An antibody approaching this site on the N-terminal domain of the protein-disulfide reductase DsbD from Variovorax paradoxus meets a chemically mixed surface. Acidic and basic side chains sit close together, beside exposed backbone and a patch of aromatic rings and prolines. The problem is to satisfy the polar groups while covering the greasy ones.

All the structures and binding effects described here were predicted by computation, and none was measured.

Target sequence: MAQRVCSTPLLNGARRTISYRPSGATSLIAVFKPSPGYYLYRDRIEFSVVGSPGVSIRSVILPKGEVKKDPTFGWTDVFRKTVEVPLELDRTVSGSKVKVRAIYQGCEEKRGVCYPPTMAEFILDLPNSS

Starting antibody Fv: VH: EVQLQESGPGLVKPSQSLSLTCTVTGYSISYDYPWNWLRQLPGNKLEWMGYIKSDGDTKYNPSLKRRISITRDTSKNQFFLQLNSVTTEDTATYYCARNLGTSSRAMGYWGQGTSVTVSS VL: DIQMTQTTSSLSASLGDRVTISCRASQDIIFLLNWYQQKPDGTVKLLIYYAYILQSGVPSRFSGSGSGTDYSLTISNLDQDDIATYFCQQNLSYPLTFGGGTKLEIK

Predicted starting complex, target first:
Amino acid sequence: MAQRVCSTPLLNGARRTISYRPSGATSLIAVFKPSPGYYLYRDRIEFSVVGSPGVSIRSVILPKGEVKKDPTFGWTDVFRKTVEVPLELDRTVSGSKVKVRAIYQGCEEKRGVCYPPTMAEFILDLPNSS
Amino acid sequence: EVQLQESGPGLVKPSQSLSLTCTVTGYSISYDYPWNWLRQLPGNKLEWMGYIKSDGDTKYNPSLKRRISITRDTSKNQFFLQLNSVTTEDTATYYCARNLGTSSRAMGYWGQGTSVTVSS
Amino acid sequence: DIQMTQTTSSLSASLGDRVTISCRASQDIIFLLNWYQQKPDGTVKLLIYYAYILQSGVPSRFSGSGSGTDYSLTISNLDQDDIATYFCQQNLSYPLTFGGGTKLEIK
């Protein structure tokens, strides 16, 4: 069984996207689009900032998911359809770019095949704060 | 970068309470990351004790849940461990740690550890 | 609770060697496994999370592998700084649980 990062993504052909809002503090929306027949675990979606000191994730707002009795996690929430996840970033320094890392995990429902956690990184331009 | 430092008494008598402080610098404890207490018992036994989150929500190891309390003071950027009714079996090195990500269960940043002996 | 087992409690190796440390979970943990290094002075740092992702600042000679119940940490080109005890930890469910550790010595 291969453990390389080249495994097929779980999301529909529309890859993950991050949208941001230009006003005030940095606000971002991460959009996840699971492929038909696949689901993502709500509790396994996470974000971090990579290599950008002075930038922090203040909050992540995960929408309500569908309740599933999962063979691995028991009763848990999943996403089978497109989900939008708002993020609020906070910063103490001026800068032009920040890298946000998202990690998520999901399974194919019919075959019961679960994939390793998948990483996606997004590079964002931050407006000057001063 | 975030730094954590444990402090508190190194010696506690049986039946008393153990109180430890984790002082955090370089990051606000009110941001959306879990803040953990762990301990290492004799024989290399690492044990997760519990966490407190940004909204004040706590989760405790069931083995400790009747004796443990984790609290915080956001104005001092500190969080605290209280373990009641200690016995010699609570002798350990205690660590505080922050998770790597917002819902990750990997402890990405650790304090240096503080040794606590429970003895008469 | 998920029990984590590291059957090898200590091992010795020479500088430049490649060593592998094993960890077994009492159930399938679907890659939800972390590796930590504890130096002799007691300091702990995260090496690898989610079985294979290298933490920032960790040398690439460290790698993780495995699936299901069986996982491994590999250290290539062993260096003096690698003298430490290595712990695995599952992050599938609470309470979070650790293996008993594997102490690495340089002979």

Residues are numbered sequentially along each chain, without a standard antibody scheme. In the starting model, the heavy chain lay along the target's strands around I45–F47 and S56–V60, while the light chain covered R44, F73 and Y115–P117. Each variant was compared with the parent sequence, the best design up to that point.

## Light-chain F31W

Changing light-chain F31 to tryptophan in CDR-L1 gave a predicted gain. Phenylalanine had rested against the target's Y115, P116 and P117, whereas tryptophan kept steady contact with only Y115 and P116. A broad aromatic face generally suits tyrosine and proline rings, but the contacts alone did not explain the improvement. W31 entered the parent sequence.

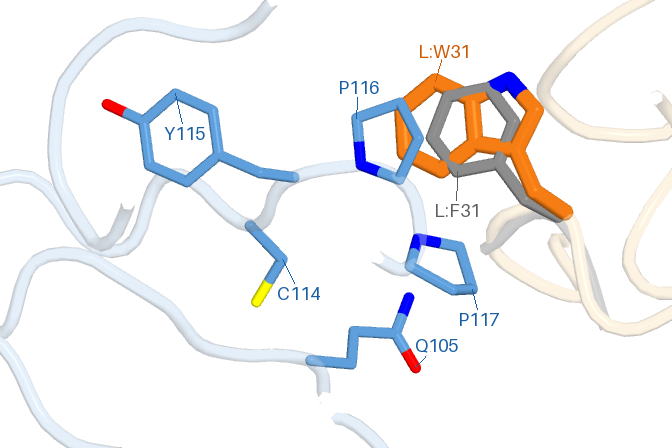
Light-chain F31W beside target Y115, P116 and P117, with the old side chain in gray, the new one in orange and target residues in blue. These views use one predicted model apiece and draw its polar contacts as dashes; some don't hold up in repeat predictions, and the text doesn't count them.

## Light-chain W31Y

Tyrosine in place of light-chain W31 left predicted binding about the same. It retained the packing on the target's Y115 and P116 and also reached P117. The patch apparently accepted either ring, and touching more of it brought no clear benefit. Tryptophan stayed.

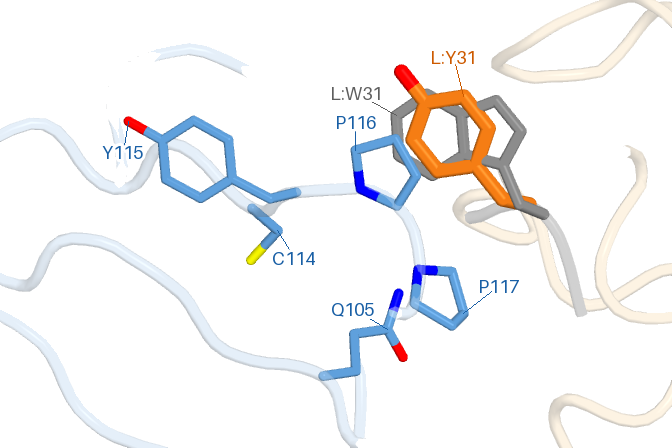
Light-chain W31Y near target Q105 and C114–P117.

## Heavy-chain Y27R

The heavy-chain change Y27R, in CDR-H1, made little predicted difference. Arginine lay against the target's S56 as tyrosine had, suggesting that this contact did not require a ring. Elsewhere, light-chain W31 and I53 picked up packing on the target's P117 and I103, respectively. The parent sequence kept Y27.

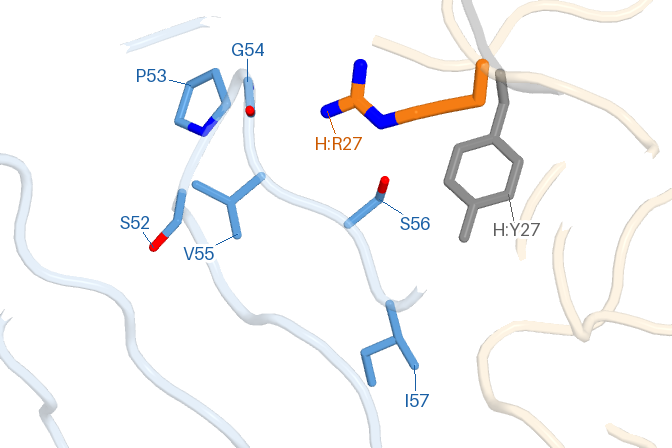
Heavy-chain Y27R alongside target S52–I57.

## Heavy-chain G101K

A predicted loss followed the heavy-chain change G101K in CDR-H3. Glycine had only grazed the target's E46, F47 and S48, and lysine merely brushed F47 and S48, forming no salt bridge with E46.

The antibody also shifted on the target. Neighboring CDR-H3 residues found new contacts, but heavy-chain Y27 and Y31 left the target's S56, and Y31 lost its hydrogen bond to D90. The loop may have needed glycine's small size or flexibility, and G101 was retained.

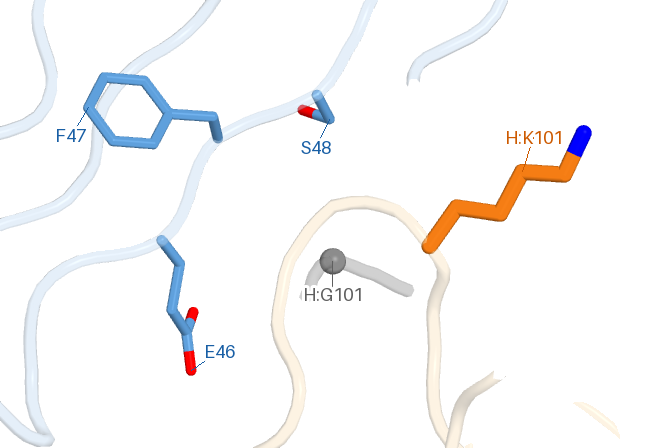
Heavy-chain G101K next to target E46, F47 and S48.

## Heavy-chain S103N

Replacing heavy-chain S103 with asparagine, also in CDR-H3, produced a predicted gain. Serine had hydrogen-bonded to the backbone of the target's I45. Asparagine preserved that bond, reached the backbone of D43 as well, and packed against E46. Its longer, neutral amide probably matched the exposed backbone of this loop better than a short hydroxyl did. N103 joined W31 in the parent sequence.

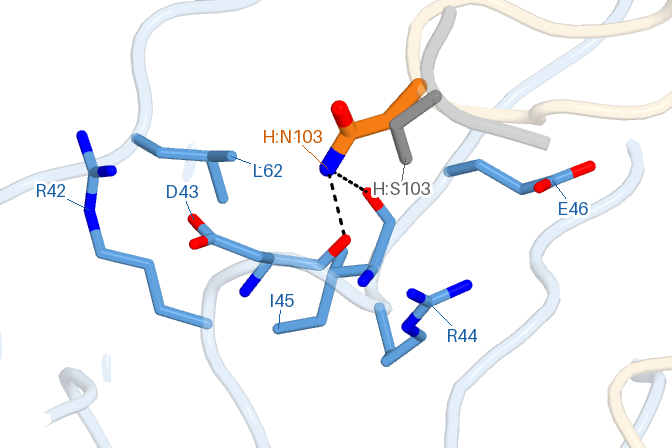
Heavy-chain S103N at the target's R42–E46 stretch and L62.

## Heavy-chain N103R

Arginine at heavy-chain 103, the change N103R, brought a predicted loss. It traded asparagine's backbone bonds and E46 packing for a salt bridge with the target's D43 and contact with L62, while coming close to the positively charged R42. Heavy-chain T102 and D32 also lost their hydrogen bonds to the target backbone at F47 and V60, respectively. The salt bridge seemingly could not offset the repulsion and lost bonds, so N103 remained.

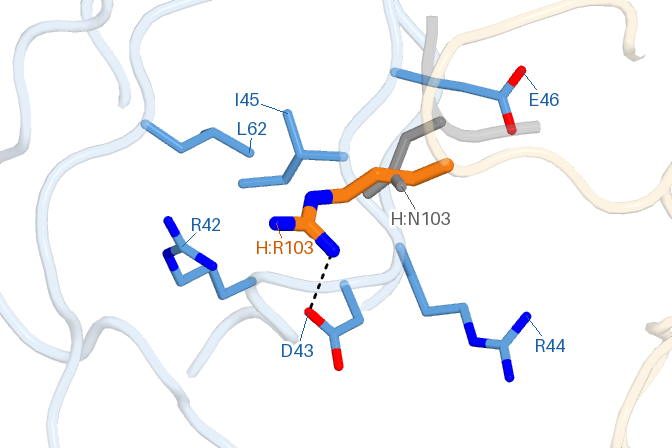
Heavy-chain N103R among target R42, D43, I45, E46 and L62.

## Light-chain N91E

In CDR-L3, light-chain N91E registered as a predicted loss. Asparagine had used its backbone to hydrogen-bond with the target's R44, and glutamate formed a salt bridge with that residue instead. Some contacts appeared nearby, including a hydrogen bond from light-chain Y50 to R44, while heavy-chain T102 lost its hold on F47 and I57. The new ion pair may not have repaid the cost of stripping water from a carboxylate here. The change was dropped.

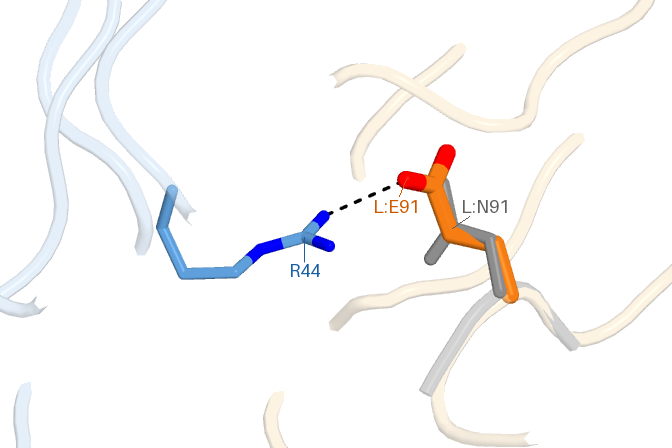
Light-chain N91E beside target R44.

## Light-chain L32I

Swapping light-chain L32 for isoleucine in CDR-L1 led to a predicted loss. Both isomers packed against the target's R44 and F73, but the backbone of heavy-chain S104 lost its hydrogen bond to E46. Isoleucine branches closer to the main chain, which may have fitted this spot less well, though its own contacts revealed no cause. Leucine stayed in the parent sequence.

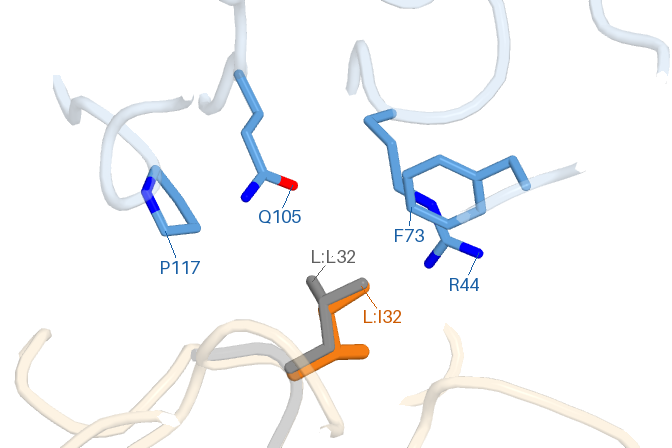
Light-chain L32I near target R44, F73, Q105 and P117.

## Light-chain Y52E

Predicted binding hardly moved with light-chain Y52E in CDR-L2. Tyrosine had packed on the target's P116 and hydrogen-bonded to the backbone of P117. Glutamate made no lasting contact, and a hydrogen bond between heavy-chain S104 and the target's E46 also disappeared. The tyrosine's interactions apparently contributed little overall, but with no advantage to the change, Y52 was kept.

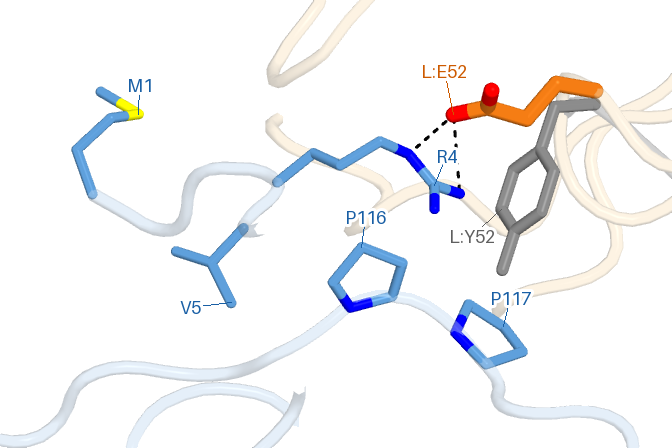
Light-chain Y52E with target M1, R4, V5, P116 and P117.

## Heavy-chain N103I

The heavy-chain change N103I resulted in a predicted loss. Isoleucine lay against the target's D43, I45 and E46, but its hydrocarbon side chain could not reproduce asparagine's backbone bonds. Neighboring heavy-chain T102 and S104 also lost hydrogen bonds, to F47 and E46. Together with serine and arginine, this suggested that the position favored a compact polar group able to bond with the target backbone. N103 stayed.

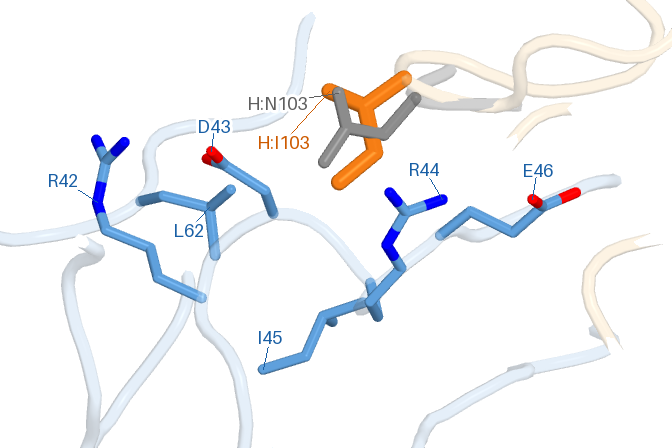
Heavy-chain N103I against target D43, I45 and E46.

## Light-chain L32D

With aspartate replacing light-chain L32, the outcome was a predicted gain. Leucine's packing on the target's R44 and F73 gave way to a salt bridge with R44. Elsewhere, the backbone of light-chain L54 gained a hydrogen bond to R101, and heavy-chain N103 packed on D43.

Heavy-chain T102 lost its F47 and I57 contacts, just as with N91E, so that loss alone did not decide the outcome. A short acid at position 32 was probably well placed to meet the arginine. D32 was carried forward.

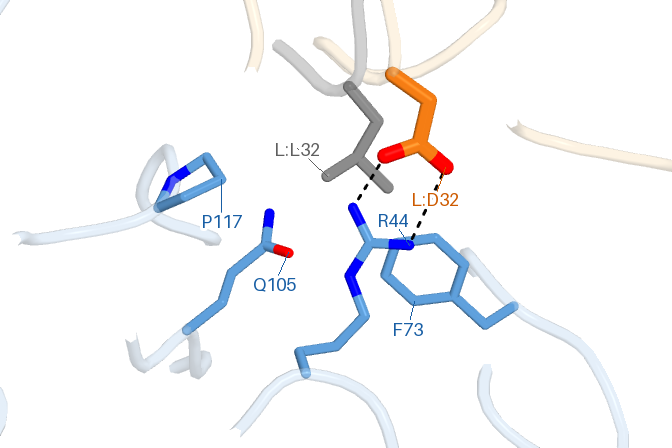
Light-chain L32D near target R44 and F73.

## Light-chain Y52S

Serine at light-chain 52, the change Y52S, yielded neither a clear predicted gain nor a loss. Like glutamate, it gave up tyrosine's contacts with the target's P116 and P117 and formed no steady replacements. Tolerance of such different side chains suggested a peripheral position. The parent sequence again kept tyrosine.

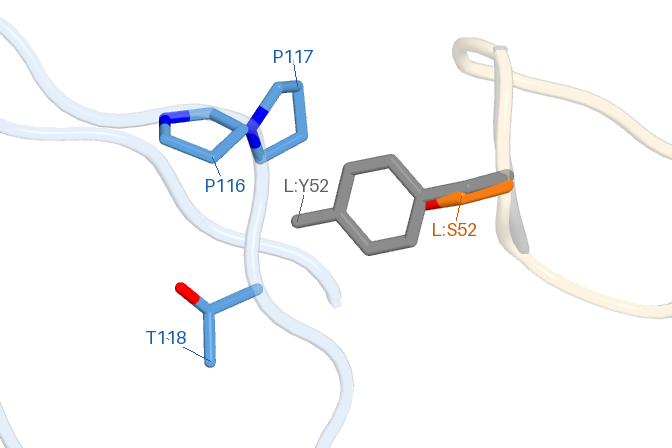
Light-chain Y52S beside target P116, P117 and T118.

## Light-chain I30G

Trimming light-chain I30 to glycine in CDR-L1 gave a predicted gain. Isoleucine had packed on the target's T72 and F73, while glycine had no persistent contact. The contacts therefore did not account for the result, although removing a branched side chain might have relieved crowding or let the loop relax. G30 entered the parent sequence.

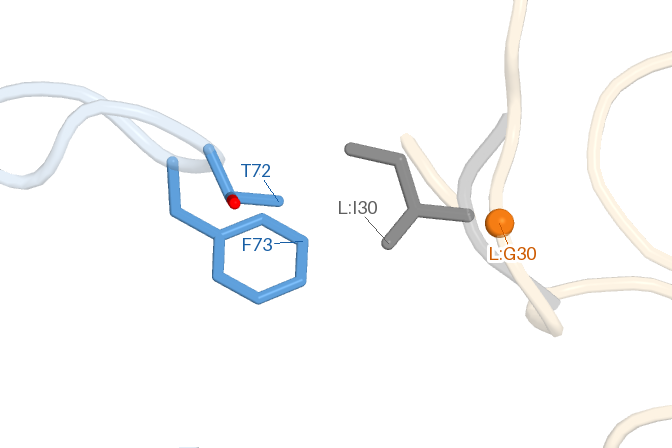
Light-chain I30G opposite target T72 and F73.

## Light-chain D32E

Lengthening light-chain D32 to glutamate caused a large predicted loss. The salt bridge with the target's R44 survived, glutamate added packing on that residue, and light-chain I53 gained contact with I103. None of this explained the drop. Since the charge was unchanged, the extra methylene may have forced an awkward geometry, consistent with the sensitivity to shape seen between leucine and isoleucine. Aspartate was retained.

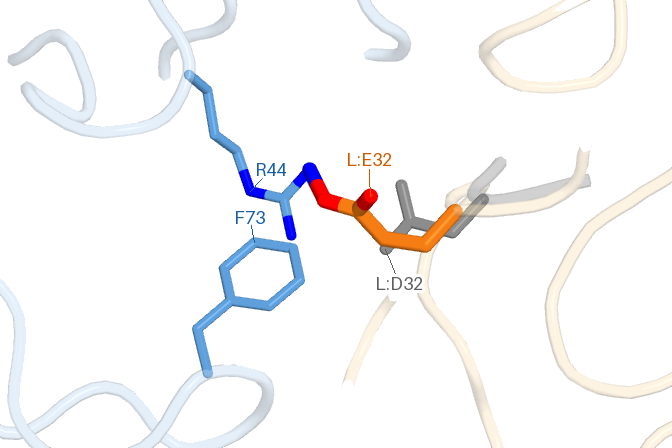
Light-chain D32E beside target R44 and F73.

## The resulting design

The best design combined heavy-chain S103N with light-chain I30G, F31W and L32D. It showed a large predicted gain over the starting antibody, and its interface was modelled with confidence.

Final antibody Fv: VH: EVQLQESGPGLVKPSQSLSLTCTVTGYSISYDYPWNWLRQLPGNKLEWMGYIKSDGDTKYNPSLKRRISITRDTSKNQFFLQLNSVTTEDTATYYCARNLGTNSRAMGYWGQGTSVTVSS VL: DIQMTQTTSSLSASLGDRVTISCRASQDIGWDLNWYQQKPDGTVKLLIYYAYILQSGVPSRFSGSGSGTDYSLTISNLDQDDIATYFCQQNLSYPLTFGGGTKLEIK

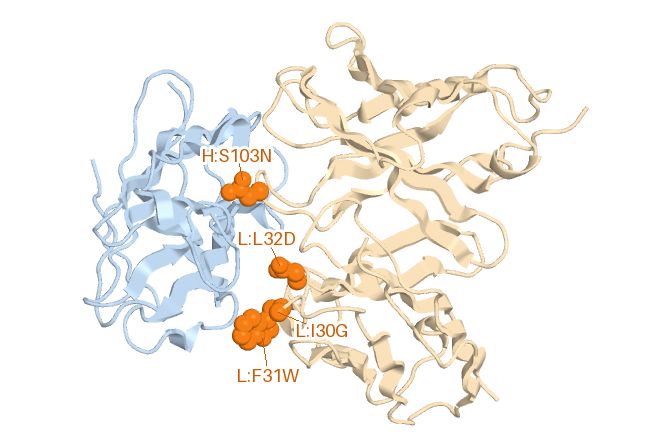
The final complex, with the target in pale blue, the antibody in pale orange and side chains that differ from the start as orange spheres.

## What this target wants

The predictions favored a short acid at light-chain 32 to pair with the target's R44, and tryptophan or tyrosine at light-chain 31 to cover Y115–P117. They also favored glycine over isoleucine at light-chain 30, and a neutral amide at heavy-chain 103, which bonded to the target's I45 backbone in the final model.

Unchanged residues supplied much of the remaining interface. Light-chain Y49 and Y50 hydrogen-bonded to the target's R101 and E46, respectively, and both packed on I103. Light-chain L92 covered F73, while heavy-chain Y31 engaged R58 and D90. These residues were never varied, so their importance is inferred from contacts alone. Heavy-chain 27 and light-chain 52 tolerated the replacements tried.

The predictions argued against lysine at heavy-chain 101, arginine or isoleucine at heavy-chain 103, glutamate at light-chain 91, and isoleucine or especially glutamate at light-chain 32. Salt bridges appeared in both predicted gains and losses, so a complementary charge seemed to help only with the appropriate position and side-chain length.